Shaping a nanobody against a BED-type domain

The target was a BED-type domain-containing protein, possibly a single domain of it, and the binder was a 125-residue nanobody. All structures and binding effects here came from computation, not measurement.

Target sequence: MLQINTSKVSRWDQHGREHVVQVQRKGAQRTIRCDTCGWRKNAQFLPWLKAEEHLAEEHQATVDPSAG

Starting nanobody: QVQLQESGGGLVQAGGSLRLSCAASGRDFILLDVGWFRKAPGKEREFVAAIGLDDGGTYYADSVKGRFAFSRDNAKNTVYLQMNSLKPEDTAVYYCVAVFVPATGTPLGDVNFYWGQGTQVTVSS

Residues were numbered sequentially along each chain, not by an antibody scheme. The nanobody covered a hydrophobic patch formed by target Phe45, Leu46, Trp48 and Leu49, using all three CDRs and framework residues Phe37, Phe47 and Trp115. Its Asp33, Asp54 and Asp55 formed an acidic cluster facing target Arg25 and Arg30, while CDR3 met the target strand at Lys8. Each variant was compared with its parent sequence, the best design up to that point.

1. L108R and G109P changed CDR3, where Leu108 had no steady contact and Gly109 grazed target Thr6, Ser7 and Lys8. The pair was worth a look because it was predicted to impair binding, and it was dropped. The variant could not be placed reliably on the target, so no contacts explained the loss.

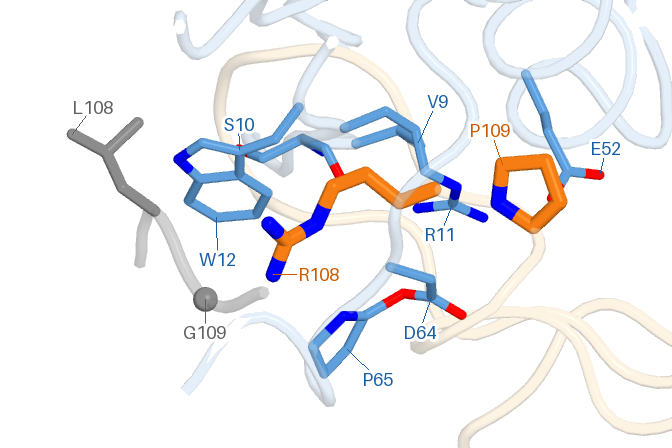
L108R and G109P laid onto the parent's pose, with old side chains gray, new ones orange and target residues, including Ser10, Arg11 and Trp12, blue. Dashes in these pictures mark polar contacts in a single prediction; the text counts only contacts that most of the models share.

2. P107F replaced a proline with no steady contact, and V111I a valine that touched target Trp48 and shared a backbone hydrogen bond with target Lys8. Predicted affinity was lower, and the parent sequence stayed. No reliable binding arrangement emerged. Isoleucine may have crowded the backbone pairing, though neither mutation was tested alone.

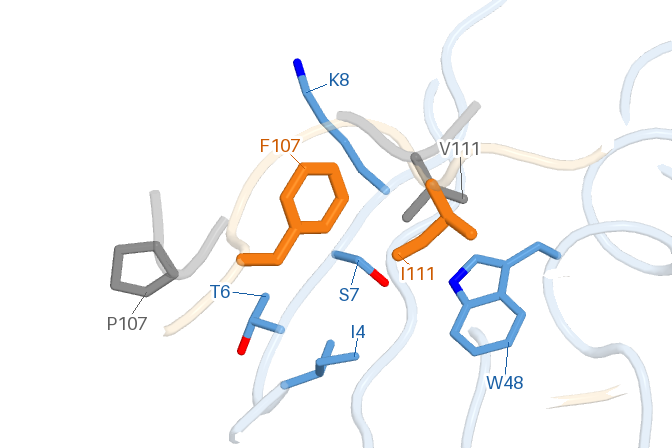
V111I and P107F with target Ile4, Thr6, Ser7, Lys8 and Trp48.

3. D33E and F113I altered CDR1 and CDR3. Asp33 had a salt bridge to target Arg30, a hydrogen bond to the target Leu46 backbone and contact with target Trp48; Phe113 rested on target Leu49 and Glu52. The pair was modelled as affinity-enhancing and was kept. Glu33 retained both polar links and leaned on target Leu46, while Ile113 added target Trp48, although binder Leu32 lost its contacts. A longer acid and a smaller hydrophobe may have fitted the patch better.

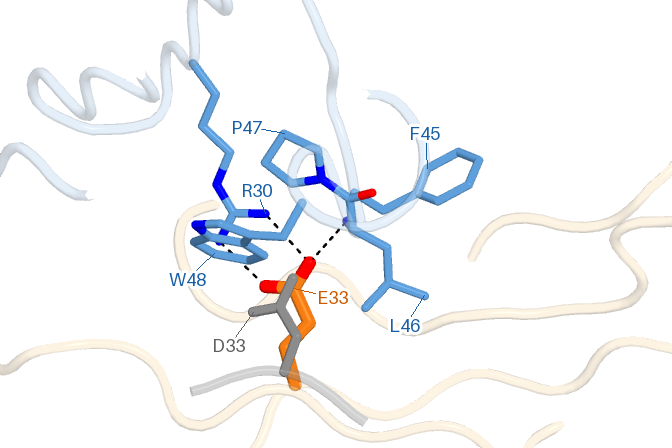
D33E with target Arg30, Phe45, Leu46, Pro47 and Trp48.

4. D54T removed a CDR2 acid paired with target Arg25 and Arg30, and V111I again enlarged the valine beside target Lys8 and Trp48. This binder was expected to bind far less avidly than the parent sequence and was discarded. Its placement was uncertain, but losing a negative charge beside the arginines plausibly added to any cost of V111I.

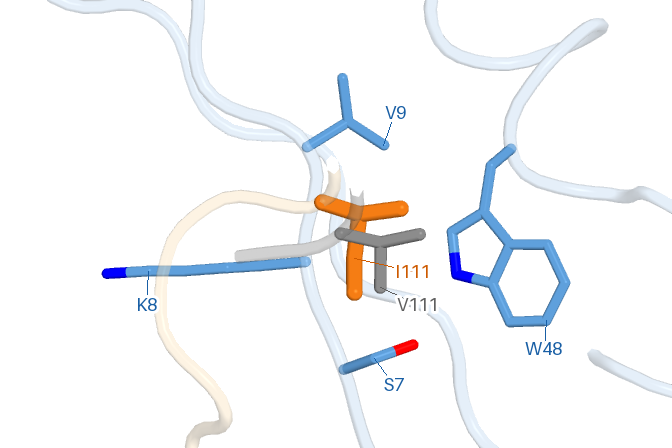
V111I with target Ser7, Lys8, Val9 and Trp48.

5. D110L and N112Y changed CDR3, where Asp110 touched target Lys8 and hydrogen-bonded to target Ser10, and Asn112 brushed target Ser66. Computed binding went down sharply, so the parent sequence stood. Leu110 lay against target Lys8, Val9 and Ser10 without the hydrogen bonds, and Tyr112 reached target Gly68. Nonpolar contact was probably a poor substitute along this polar strand.

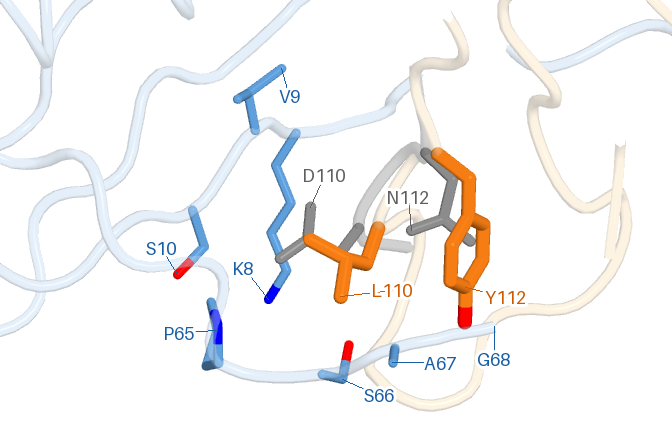
D110L and N112Y with target Lys8, Val9, Ser10, Ser66 and Gly68.

6. A103S and N112Y replaced residues that only skimmed target Asn5 and Ser66, respectively. The pair merited attention because it improved predicted binding, and both were carried forward. Neither new side chain held a steady contact, so direct interactions did not explain the gain, though binder Phe37 and Ala50 now met target Leu46. The result pointed to D110L as the likelier liability in variant 5.

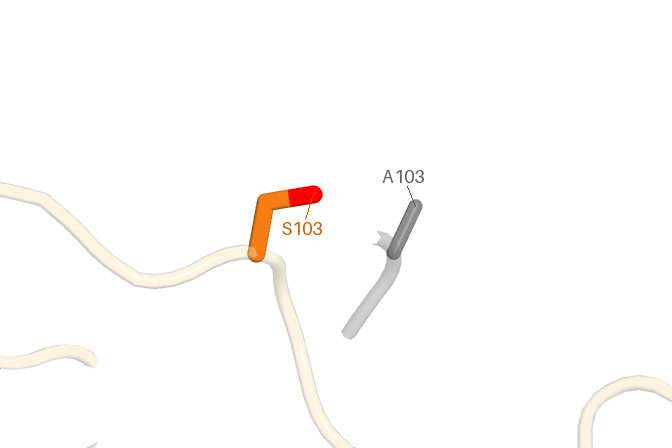
A103S, with the old binder laid onto the new pose and no target residue close enough to draw.

7. V101I altered a valine resting on target Trp48, and D110Q an aspartate with a salt bridge to target Lys8 and a hydrogen bond to the target Ser10 backbone. Modelled affinity was lower, and the variant was set aside. Ile101 had no steady contact, while Gln110 bonded to target Ser10 but lacked the salt bridge. Either loss could have been responsible.

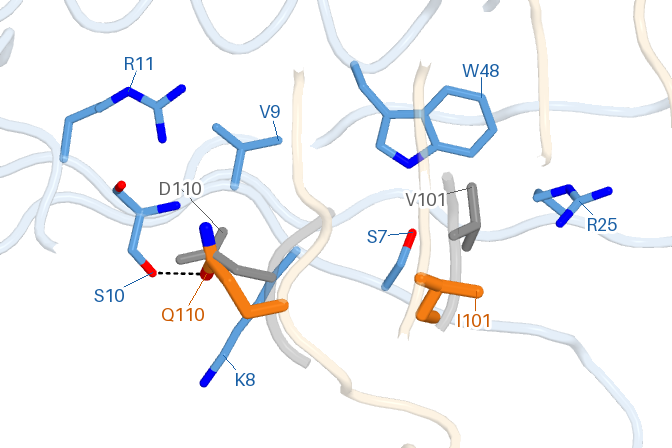
D110Q and V101I with target Lys8, Ser10, Arg25 and Trp48.

8. L108F and V111S replaced Leu108, by now against target Thr6, Lys8 and Gln22, and Val111, still beside target Lys8 and Trp48. The pair was predicted to be strongly affinity-reducing and was dropped. No dependable complex emerged. Every variant altering Val111 had shared that problem, suggesting that valine's size and hydrophobicity both mattered, although each carried another mutation.

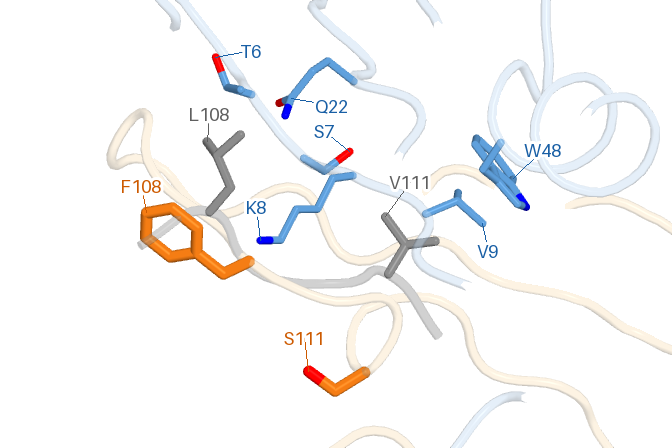
L108F and V111S with target Thr6, Lys8, Gln22 and Trp48.

9. L53I changed a residue at the fringe of target Arg25 and Arg30, and I113P one lying on target Leu49. The binder was expected to bind far less avidly, and the parent sequence remained. Both new residues kept those contacts, but binder Phe37 and Ala50 lost target Leu46. Proline, which restricts the backbone and lacks an amide hydrogen, may have distorted the base of CDR3.

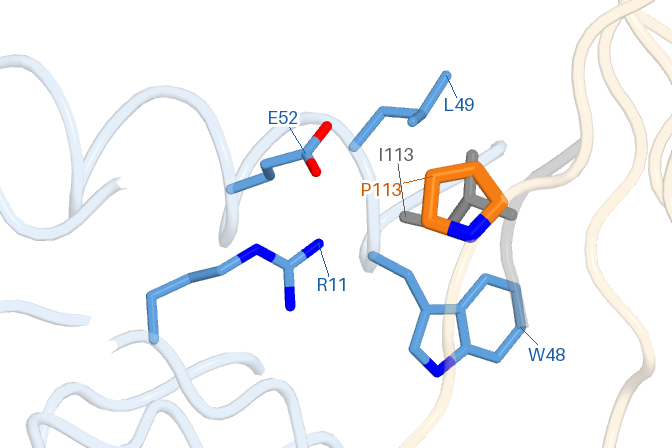
I113P with target Arg11, Trp48, Leu49 and Glu52.

10. E33K reversed the charge facing target Arg30, Leu46 and Trp48, while D110E lengthened the acid paired with target Lys8. Predicted binding fell steeply, and neither was kept. Lys33 retained only target Trp48, and Glu110 engaged target Val9 and Ser10 without Lys8. The lost salt bridges, and the lost hydrogen bond to target Leu46, were likely causes.

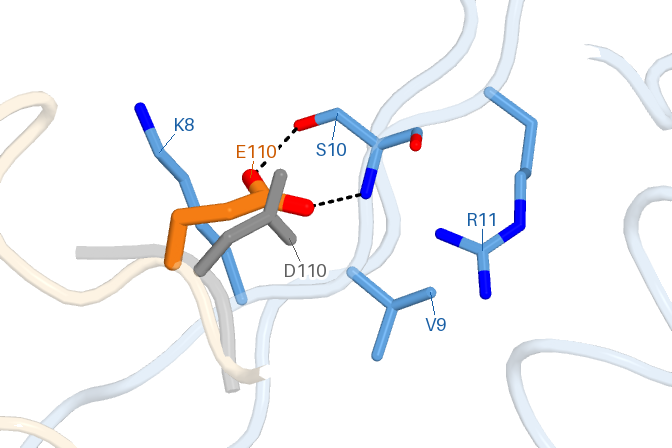
D110E with target Lys8, Val9, Ser10 and Arg11.

11. L108I and D110R replaced the leucine on target Thr6, Lys8 and Gln22 and the aspartate on target Lys8 and Ser10. The pair was instructive because it impaired modelled binding, and it was rejected. The binder shifted, leaving Ile108 only grazing target Thr6. Arg110 bonded to target Asp64 and Ser66 but sat near target Arg11, so repulsion and lost packing may have outweighed the new links.

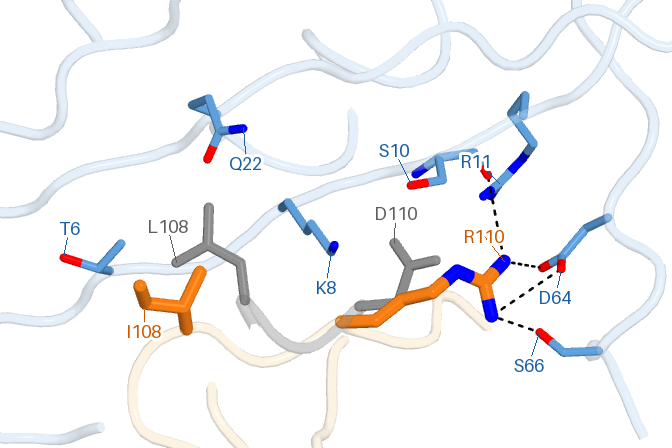
D110R and L108I with target Thr6, Lys8, Arg11, Asp64 and Ser66.

12. G52R added a side chain where CDR2 had no steady contact, and V99F enlarged a CDR3 residue touching target Trp48. Predicted affinity was higher, and this became the parent sequence. The binder shifted, with Phe99 spanning target Leu46, Trp48 and Leu49. Arg52 lay against target Ala28 and Phe45 and hydrogen-bonded to the target Gln44 backbone. Fuller coverage apparently outweighed both Arg52's closeness to target Arg30 and the loss of binder Glu33's salt bridge.

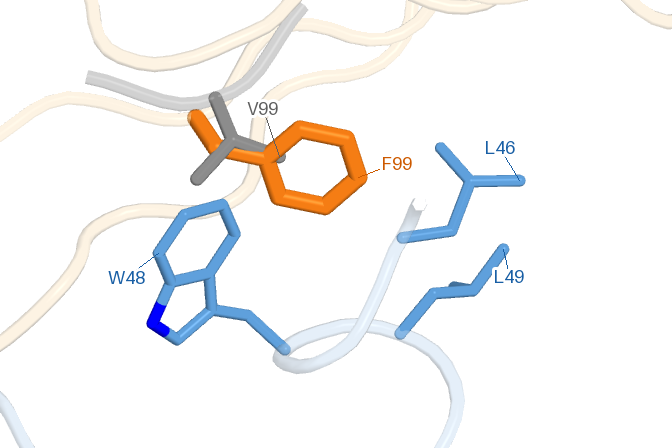
V99F with target Leu46, Trp48 and Leu49.

13. L32I and E33V changed CDR1. Leu32 touched target Ile4 and Trp48, while Glu33 lay against target Phe45, Leu46 and Trp48 and still bonded to the Leu46 backbone. The pair was computed to be strongly affinity-reducing and was discarded. The binder's position was unresolved, but valine's side chain could not have supplied that hydrogen bond, which may have contributed.

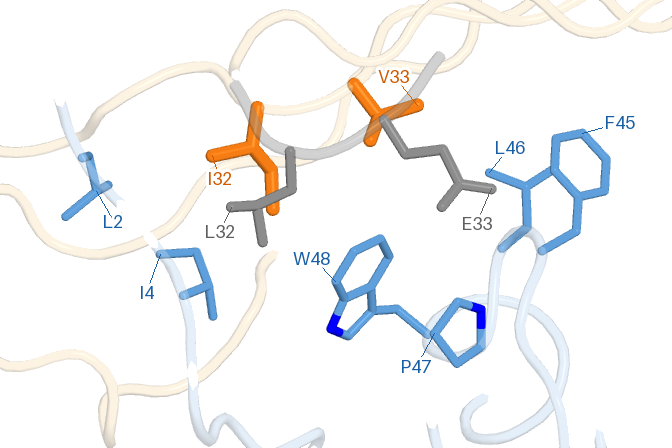
E33V and L32I with target Ile4, Phe45, Leu46 and Trp48.

14. A50T altered an alanine on target Phe45 and Leu46, and F99M the ring spanning target Leu46, Trp48 and Leu49. This binder was expected to bind about as avidly as the parent sequence, which was retained. Thr50 kept alanine's contacts. Met99 lost target Leu46, but binder Val97 and Ile113 gained target Leu49, perhaps compensating.

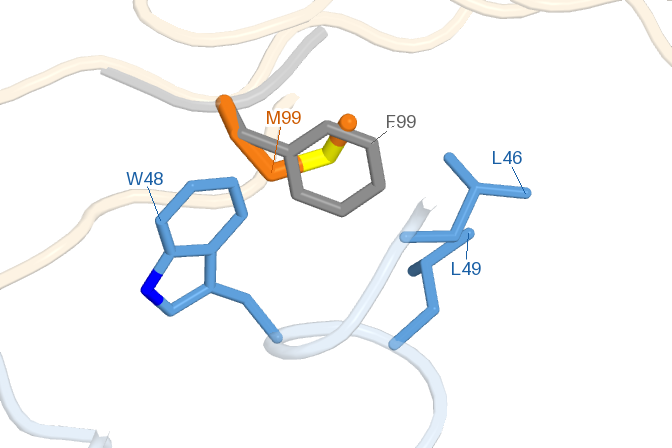
F99M with target Leu46, Trp48 and Leu49.

15. P102L and L108P changed CDR3, where Pro102 had no steady contact and Leu108 now only brushed target Lys8. Predicted binding went up, and both were carried forward. Leu102 found no steady partner, whereas Pro108 settled against target Thr6, Ser7 and Lys8. Proline may have shaped the loop to that strand, although freeing the backbone at position 102 could also have helped.

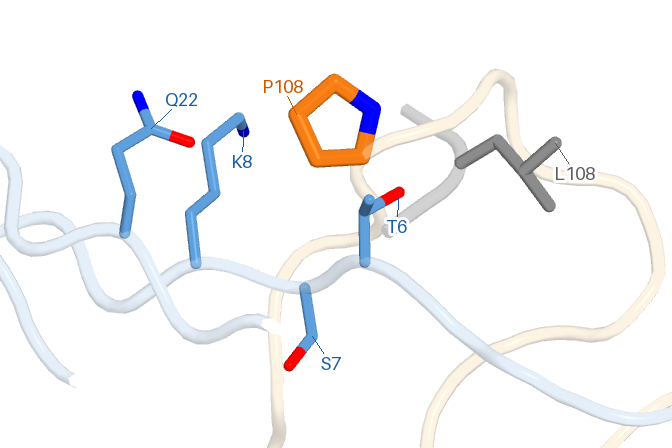
L108P, with the old binder laid onto the new pose, beside target Thr6, Ser7, Lys8 and Gln22.

16. I51P replaced a residue skimming target Phe45, and D110G removed the acid paired with target Lys8. The pair deserved a look because it severely impaired predicted binding, and it was dropped. The binder shifted, both new residues made only glancing contact, and binder Glu33 lost its hydrogen bond to target Leu46. A distorted CDR2 and the missing salt bridge were both plausible causes.

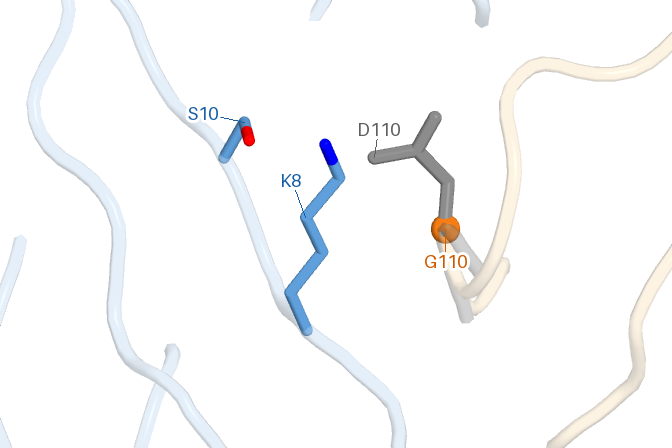
D110G with target Lys8 and Ser10.

17. L32I altered the leucine on target Ile4 and Trp48, and F99V restored valine where phenylalanine covered target Leu46, Trp48 and Leu49. Computed affinity was lower, so the parent sequence stayed. Each new residue touched only target Trp48. Binder Glu33 and Asp55 regained salt bridges, which apparently did not repay the lost hydrophobic contact.

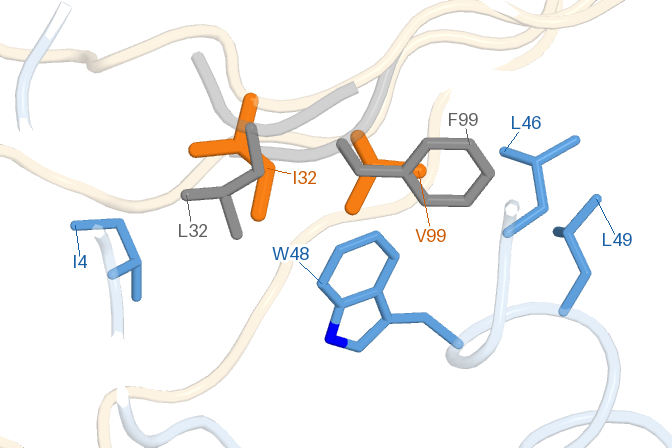
F99V and L32I with target Ile4, Leu46, Trp48 and Leu49.

The best design overall was variant 15, carrying D33E, G52R, V99F, P102L, A103S, L108P, N112Y and F113I. It was predicted to bind far better than the starting design, and its interface was modelled with confidence.

Final sequence: QVQLQESGGGLVQAGGSLRLSCAASGRDFILLEVGWFRKAPGKEREFVAAIRLDDGGTYYADSVKGRFAFSRDNAKNTVYLQMNSLKPEDTAVYYCVAFFVLSTGTPPGDVYIYWGQGTQVTVSS

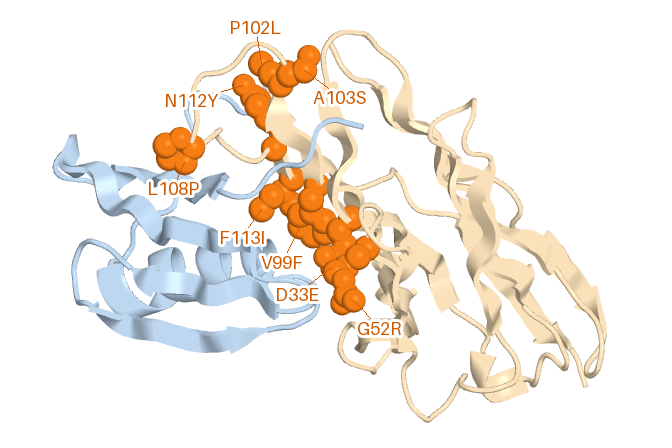
The whole final complex, with the target pale blue, the binder pale orange and side chains that differ from the start as orange spheres.

Because mutations came in pairs, preferences at single positions remained inferences. The predictions favored broad hydrophobic coverage of target Phe45, Leu46, Trp48 and Leu49. This came from a large nonpolar residue at binder position 99 (phenylalanine, or methionine alongside Thr50), supported by binder Phe37, Phe47, Ala50, Tyr59, Ile113 and Trp115. Binder Ile30, Leu32 and Val101 extended the coverage to target Ile4.

Around that patch, the favored binder had Glu33 and Arg52 hydrogen-bonding to the target backbone, and an acidic Asp54 facing target Arg25 and Arg30. Along the target's Lys8 strand, it had Pro108 for packing, Gly109 and Val111 for backbone pairing, and the short acid Asp110 for a salt bridge. The predictions disfavored variants that replaced binder Leu32, Asp54, Asp110 or Val111, put lysine or valine at position 33, or introduced proline at 51, 109 or 113.